The binder covers a mixed surface on a nucleotidyltransferase domain-containing protein from Bacillota: a helix carrying both acidic and hydrophobic side chains, the neighboring strands, and an aromatic patch beyond them.

Target sequence: MKLTRLEQEVLNQFVSHLGQVCPKQIRSVILYGSKARGDSTPDSDLDILLLVKDRRQIDRDKIYDFILDAELEHSIDISLSIYDAKEFDRMTRWQIPFAANVARDGEVLWRV

Starting 85-residue minibinder: MSRLEQIEERFLSFFRRQPPRMKAALLRFLGQRLGVDPAALRNERALLRLYFEYKALRKAVEDNGGNADDYEYDYEAEMFVLKRR

Predicted complex (target, then binder):
């Protein structure tokens, strides 16, 4: 995992924001992709997987507002995927490529 | 009115209360050429959700060897699903 100081600060703020907006829903927040592998370019996204108890209870609009502000203010692009934790567990067991790549490369930023 | 102008008007109406930099994000989004008819969306927040769902789809599918064009947007679920044959 290789992040700039600014990227680390933005991600710390993002994780805090998720806890405030989605109390008791968040199971884990995972960084994956090139930033987690350490083979990123300056233009690479921060690829974030958000695993939750029930996706239908998530206020996505408040999450997306943070992401837009990060892009506009810092030119940091957060690519967020939101899954029910139980569904993602099934994807992992069935070796769906996305889930397999996250399992191989992912770095847990926060979990319950 | 052109299709691009119509799309821009809907997005601009959503972001009028936002900082000017949000308008720049809208213009970048429109330049990505979505496979979804923006006129079918009911409000500005639905457009934002579509934008982020599309970004997530490209990451989960195209970065893993799939083709995002095999998917279509389900307006009730607000997520992309595989197209029917």
């Amino acid at each position: 995992m290789k992040l700039t100081r600014l990227e680390q600060e933005v991600l710390n703020q993002f994780v805090s924001h998720l806890g405030q907006v989605c109390p008791k829903q968040i199971r884990s927040v995972i960084l994956y992709g090139s930033k987690a592998r350490g083979d990123s370019t300056p233009d690479s996204d921060l690829d974030i997987l958000l695993l939750v108890k029930d996706r239908r209870q998530i206020d996505r609009d408040k999450i997306y507002d943070f992401i837009l502000d990060a892009e506009l203010e810092h030119s940091i692009d957060i690519s967020l995927s939101i899954y029910d934790a139980k569904e993602f567990d099934r994807m992992t067991r069935w070796q769906i490529p996305f889930a397999a790549n996250v399992a191989r490369d992912g770095e847990v930023l926060w979990r319950v | 009115m052109s299709r691009l102008e119509q799309i821009e008007e809907r997005f601009l109406s959503f972001f009028r209360r936002q900082p000017p930099r949000m308008k720049a994000a809208l213009l970048r989004f429109l330049g990505q050429r979505l496979g979804v008819d923006p006129a079918a969306l009911r409000n500005e927040r639905a457009l934002l959700r579509l934008y982020f769902e599309y970004k997530a789809l490209r990451k989960a599918v195209e970065d893993n060897g799939g083709n995002a064009d095999d998917y279509e947007y389900d307006y009730e679920a607000e997520m992309f699903v595989l197209k029917r044959r």

The structures, and every verdict on whether a mutation helps, harms or preserves binding, are computed rather than measured.

At the start, the binder's third helix carries the interface. Its Leu48 and Phe52 lie against the target helix around Tyr64 and Leu68, while its Arg45, Arg49, Glu53 and Lys59 form salt bridges. Each mutant is built on and compared with the working design, the best so far.

## Mutant 1

Versus the starting design, R21E with A60Q is predicted to bind better. In the binder's third helix, Ala60 only rested against the target's Phe98. Glutamine keeps that contact and reaches far enough to hydrogen-bond with the target's Ser81 and Tyr83. Position 21, in the second helix, stays off the interface, so A60Q is the likelier contributor. Both mutations carry forward.

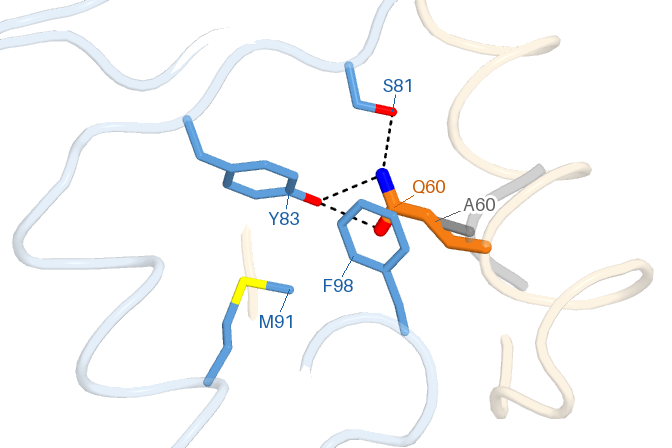
A60Q beside the target's Ser81, Tyr83 and Phe98, with the old side chain gray, the new one orange and target residues blue. Each close-up shows one of several predicted models, with close polar atoms joined by dashes; the text counts only contacts that most of the models share.

## Mutant 2

The modelled interaction of the S13P, D70L mutant loses much strength against the working design. Binder Ser13 only grazed the target's Leu72, and proline loses even that; loop position 70 makes no contact either way. Proline may distort the first helix, whose Arg10 and Phe14 lose contacts with the target's Asp69, Leu68 and Glu71. Neither mutation is kept.

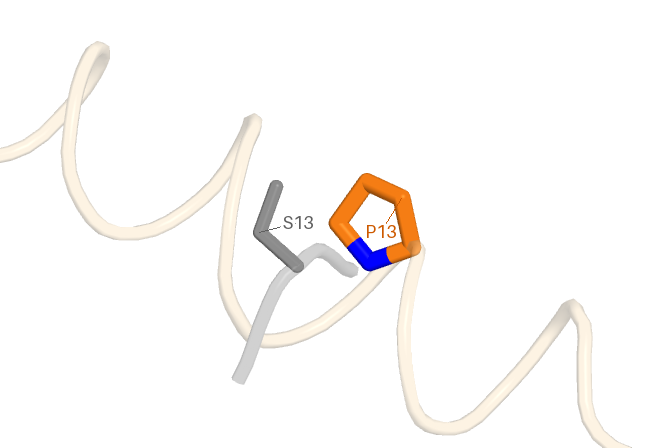
S13P, with the old binder laid onto the new pose and no target residue near enough to draw.

## Mutant 3

The predicted effect of Y71D, A77N, E78A and L82A is strongly unfavorable, and they are dropped. The complex cannot be modelled reliably. Of these strand and loop residues, only binder Glu78 engaged the target, through a backbone hydrogen bond and a salt bridge to Arg60. Alanine cannot form that bridge, and replacing Tyr71 and Leu82 may also weaken the binder's own sheet.

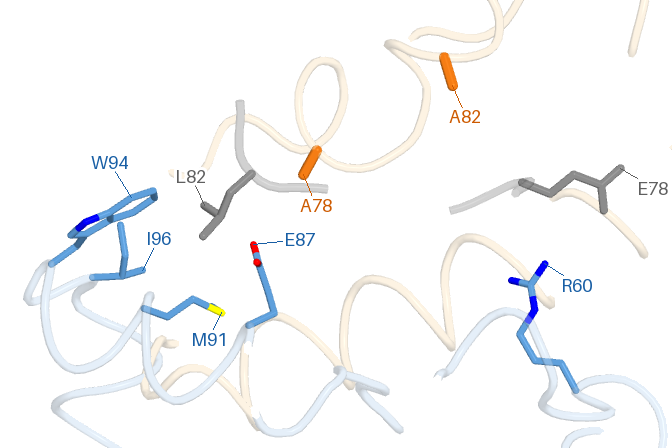
E78A and L82A laid onto the earlier pose, near the target's Arg60, Trp94 and Ile96.

## Mutant 4

Calculations indicate that R17D, L48F, R49M and F80M strongly disfavor complex formation. Again the binder's placement is uncertain. Previously, its Arg17 in the first helix met the target's Glu71 backbone and Leu72, while third-helix Leu48 touched the target's Leu68 and Arg49 paired with its Asp61. Strand residue Phe80 made no contact. Added bulk at 48 and less positive charge facing an acidic helix are plausible causes. The set is discarded.

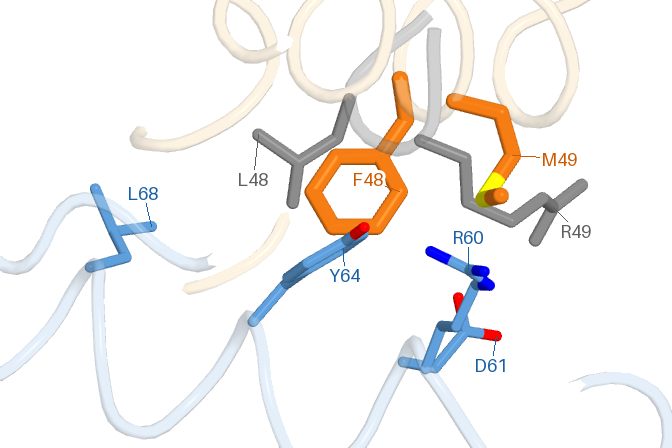
R49M and L48F by the target's Arg60, Asp61, Tyr64 and Leu68.

## Mutant 5

F29L, R45A, E53D and G66E are predicted to make the binder hold the target far better. In the third helix, the shorter Asp53 keeps glutamate's salt bridge to the target's Arg60 and adds a hydrogen bond to its Tyr64. Ala45 gives up arginine's bonds to the target's Asp61 and Asp65, and positions 29 and 66 remain off the interface.

The binder also shifts, bringing its Arg3 to the target's Leu68 and Asp69 and its Gln6 to Leu72. The gain may owe as much to this new seating as to any one side chain. This mutant becomes the working design.

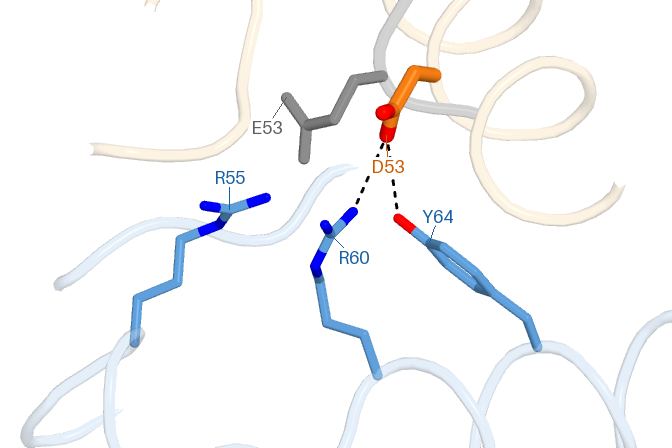
E53D with the target's Arg55, Arg60 and Tyr64.

## Mutant 6

Against the working design, K55V, R58L, Q60M and D63W are expected to bind far worse. All replace polar residues in the third helix. Valine touches the target's Ser79 but loses lysine's bonds to Glu71 and the Ile78 backbone. Leucine loses arginine's bonds to the target's Asp45 and Ser79, and methionine trades the Tyr83 hydrogen bond for contact with Phe98. Tryptophan, like aspartate, meets the target's Phe98, and adds Asn101. Nonpolar contact seems a poor substitute for these polar bonds, and none of it is kept.

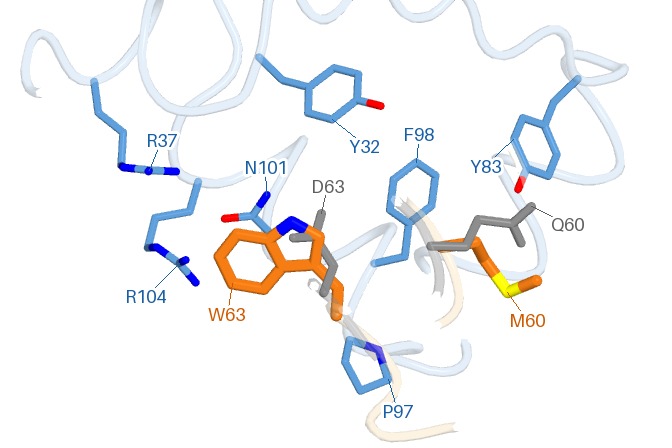
D63W and Q60M near the target's Tyr83, Phe98 and Asn101.

## Mutant 7

The E62L, D63A, Y75P, L82R mutant gains predicted binding strength and becomes the working design. Only position 63, in the third helix, touches the target. Alanine keeps the contact with the target's Phe98 without pressing a carboxylate against the ring, which may be the benefit. Nearby, binder Lys59 takes over from Arg58 in pairing with the target's Asp45. The other mutations could act indirectly.

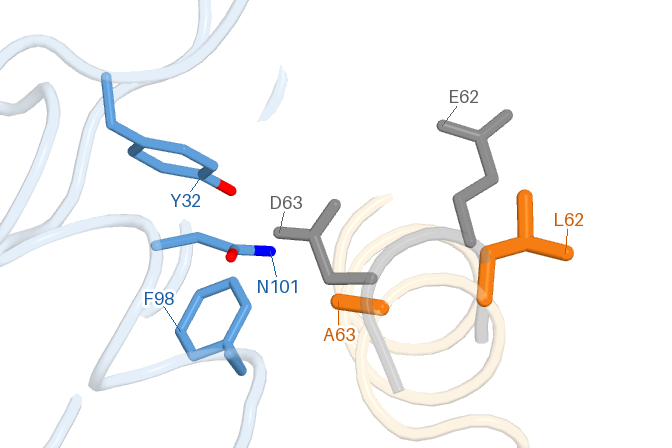
D63A and E62L near the target's Tyr32, Phe98 and Asn101.

## Mutant 8

The computed effect of R3K, R10T, A45L and K55L is strongly unfavorable. In the first helix, Arg3 bridged the target's Asp65 and Asp69, and Arg10 its Glu71 and Asp77; in the third, Lys55 also paired with Glu71. The replacements lose all these bridges, and Leu45 loses alanine's faint contact with the target's Asp61. The binder adopts another pose, perhaps because its anchors on the acidic residues are gone. The working design stands.

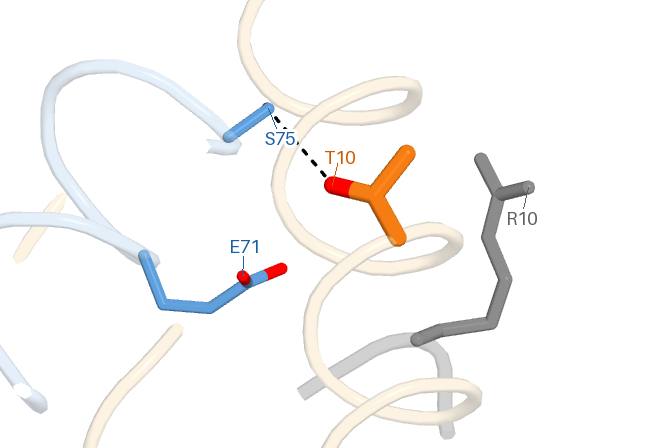
R10T by the target's Glu71 and Ser75, with the old binder laid onto the new pose.

## Mutant 9

Calculations indicate that R3K, L48M, R49K and A56V strongly disfavor the complex, so they are dropped. The binder sits differently, with none of these positions in steady contact. Lost are Arg3's salt bridges, Leu48's fit against the target's Tyr64 and Leu68, Arg49's bridge to its Asp61, and Ala56's light touch on its Leu80 and Ser81. Charge is preserved, so side-chain shape and hydrogen-bond geometry probably matter too.

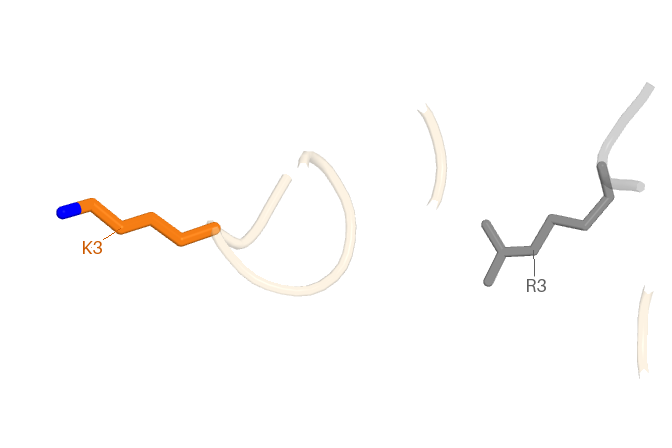
R3K, with the old binder laid onto the new pose and no target residue close enough to show.

## Mutant 10

R10G, R49E, A56L and K59W make the binder far weaker in the predictions. Glycine removes Arg10's salt bridges, Glu49 puts an acid where arginine paired with the target's Asp61, and tryptophan cannot replace Lys59's bridges to the target's Asp45 and Asp47. Leu56 makes no steady contact. The pose changes, plausibly from the lost charge complementarity, and the mutant is set aside.

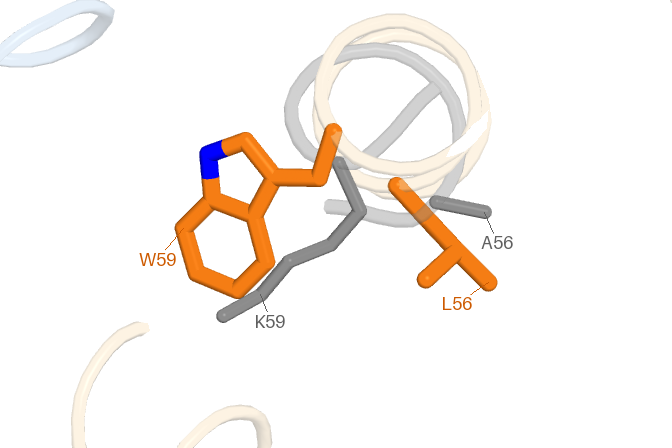
K59W and A56L, with the old binder laid onto the new pose and no target residue within drawing range.

## Mutant 11

Versus the working design, R17I with A63H is predicted to bind far worse. Isoleucine loses the salt bridge from binder Arg17 to the target's Asp77. Histidine keeps alanine's contact with the target's Phe98, adds Tyr32 and hydrogen-bonds to Asn101. The extra contacts bring no rescue; as with tryptophan, a large ring may suit position 63 poorly. Neither mutation is kept.

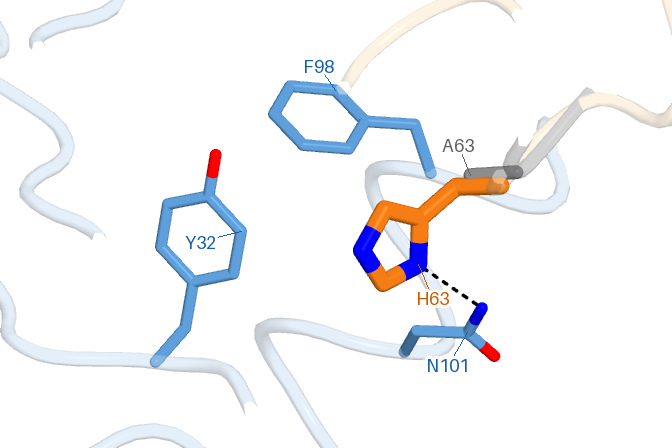
A63H among the target's Tyr32, Phe98 and Asn101.

## Mutant 12

The modelled interaction of the R17K, Y51Q mutant is much weaker than the working design's. Lys17 does not maintain the bridge to the target's Asp77. In the third helix, Tyr51 lay against the target's Glu71 and hydrogen-bonded to it, and glutamine does neither. Binder Arg3 also loses its salt bridges, suggesting that the tyrosine helps seat the first helix. Both mutations are dropped.

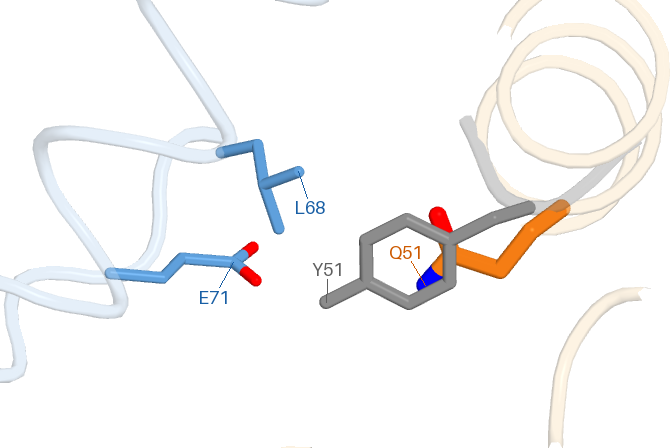
Y51Q near the target's Leu68 and Glu71.

## Mutant 13

For R3Y, L48K, Y51M and F52L, the predicted effect is strongly unfavorable. Binder Tyr3 loses arginine's salt bridges, and both Met51 and Leu52 lose their predecessors' contact with the target's Glu71. Lys48 still lies against the target's Tyr64 and Leu68 and gains a bridge to Asp65. That evidently fails to compensate, and a charge may be costly beside this hydrophobic patch. The working design is unchanged.

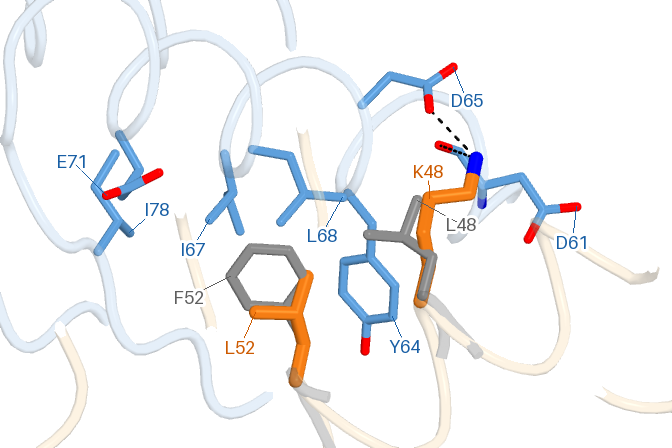
F52L and L48K along the target's Tyr64, Asp65, Ile67, Leu68 and Glu71.

## Mutant 14

Calculations indicate that R17N with R49H is roughly neutral toward complex formation. Asn17 loses the bridge to the target's Asp77, so that bond appears dispensable, and earlier losses cannot simply be blamed on it. Binder Arg49 paired with the target's Asp61 but sat near its like-charged Arg60. Histidine hydrogen-bonds to both and stays against Tyr64, possibly offsetting any cost at 17. With no clear gain, the working design stands.

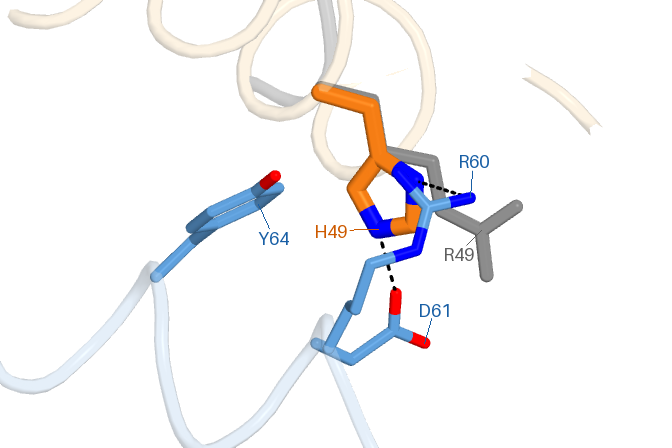
R49H with the target's Arg60, Asp61 and Tyr64.

## Mutant 15

D53E, K55R, K59R and N64V are predicted to make the binder hold the target less well. Along the third helix, Glu53 loses aspartate's bonds to the target's Arg60 and Tyr64. Arg55 keeps lysine's bonds and adds a bridge to the target's Asp45, while Arg59 loses Asp45 and retains Asp47. Val64 exchanges a hydrogen bond to the target's Phe98 backbone for contact with Pro97. Side-chain length seems to matter even when charge is conserved. These are not carried forward.

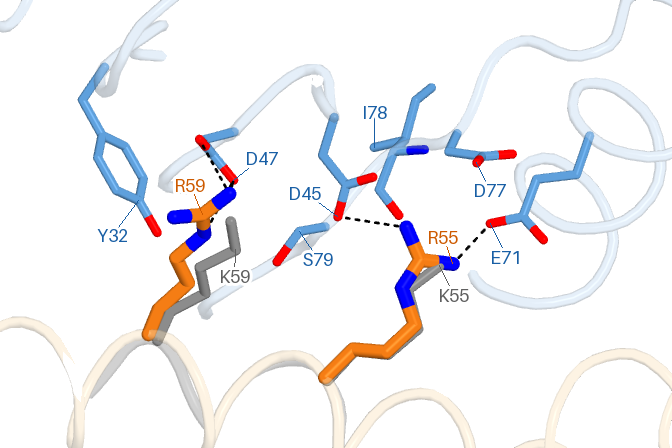
K59R and K55R near the target's Asp45, Asp47, Glu71 and Ser79.

## Mutant 16

Against the working design, R17Y with K55R is expected to bind far worse and is dropped. Binder Tyr17 makes no steady contact. Arg55 bridges the target's Asp45 and Glu71 but loses the Ile78 backbone bond, and binder Arg10 loses its bond to the target's Ile76 backbone. Arginine may fit this strand edge less well than lysine, although the tyrosine could share the blame.

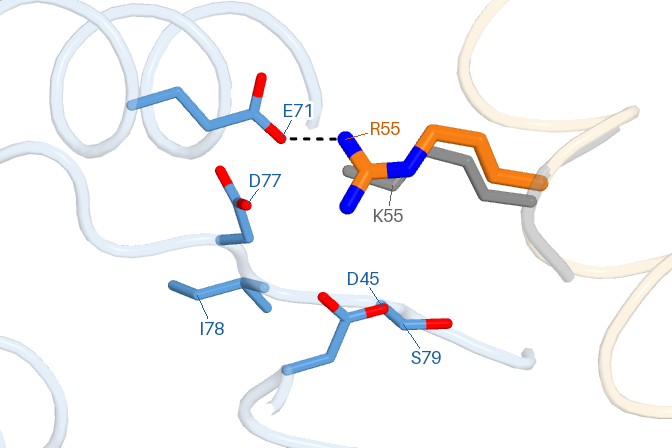
K55R beside the target's Asp45, Glu71, Asp77, Ile78 and Ser79.

## What the target wants

The best design is mutant 7, which includes the mutations of mutants 1 and 5 and is predicted to bind far better than the start, with a confidently modelled interface.

Final sequence: MSRLEQIEERFLSFFRRQPPEMKAALLRLLGQRLGVDPAALRNEAALLRLYFDYKALRKQVLANGENADDYEYDPEAEMFVRKRR

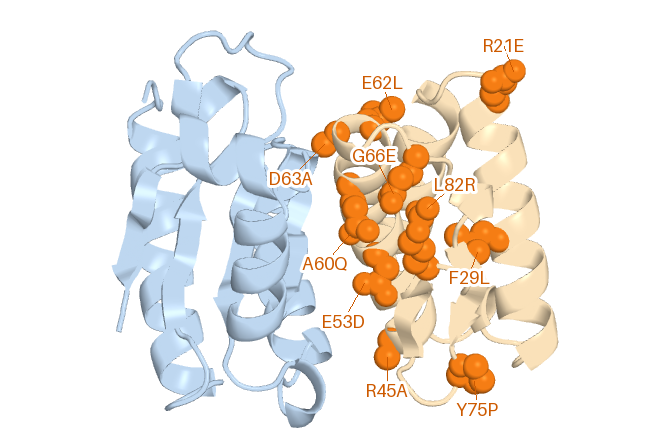
The final complex, with the target pale blue, the binder pale orange and side chains that differ from the start as orange spheres.

No mutation was tested alone, so preferences at single positions are inferences. The predictions favor a hydrophobic center, with binder Leu48 and Phe52 against the target's Tyr64, Ile67 and Leu68, and binder Tyr51 beside Glu71. Around it they favor basic residues facing the target's acids: Arg3 for Asp65 and Asp69, Arg10 for Glu71 and Asp77, Lys55 for Glu71, and Lys59 for Asp45 and Asp47.

They also favor a short acid at binder position 53 for the target's Arg60 and Tyr64, glutamine at 60 for its Tyr83, and small Ala63 with hydrogen-bonding Asn64 at its Phe98. Binder positions 17 and 49 tolerate asparagine and histidine together.

The predictions argue against proline within the first helix, large rings at 63, nonpolar replacements for the basic anchors, and treating lysine and arginine as interchangeable.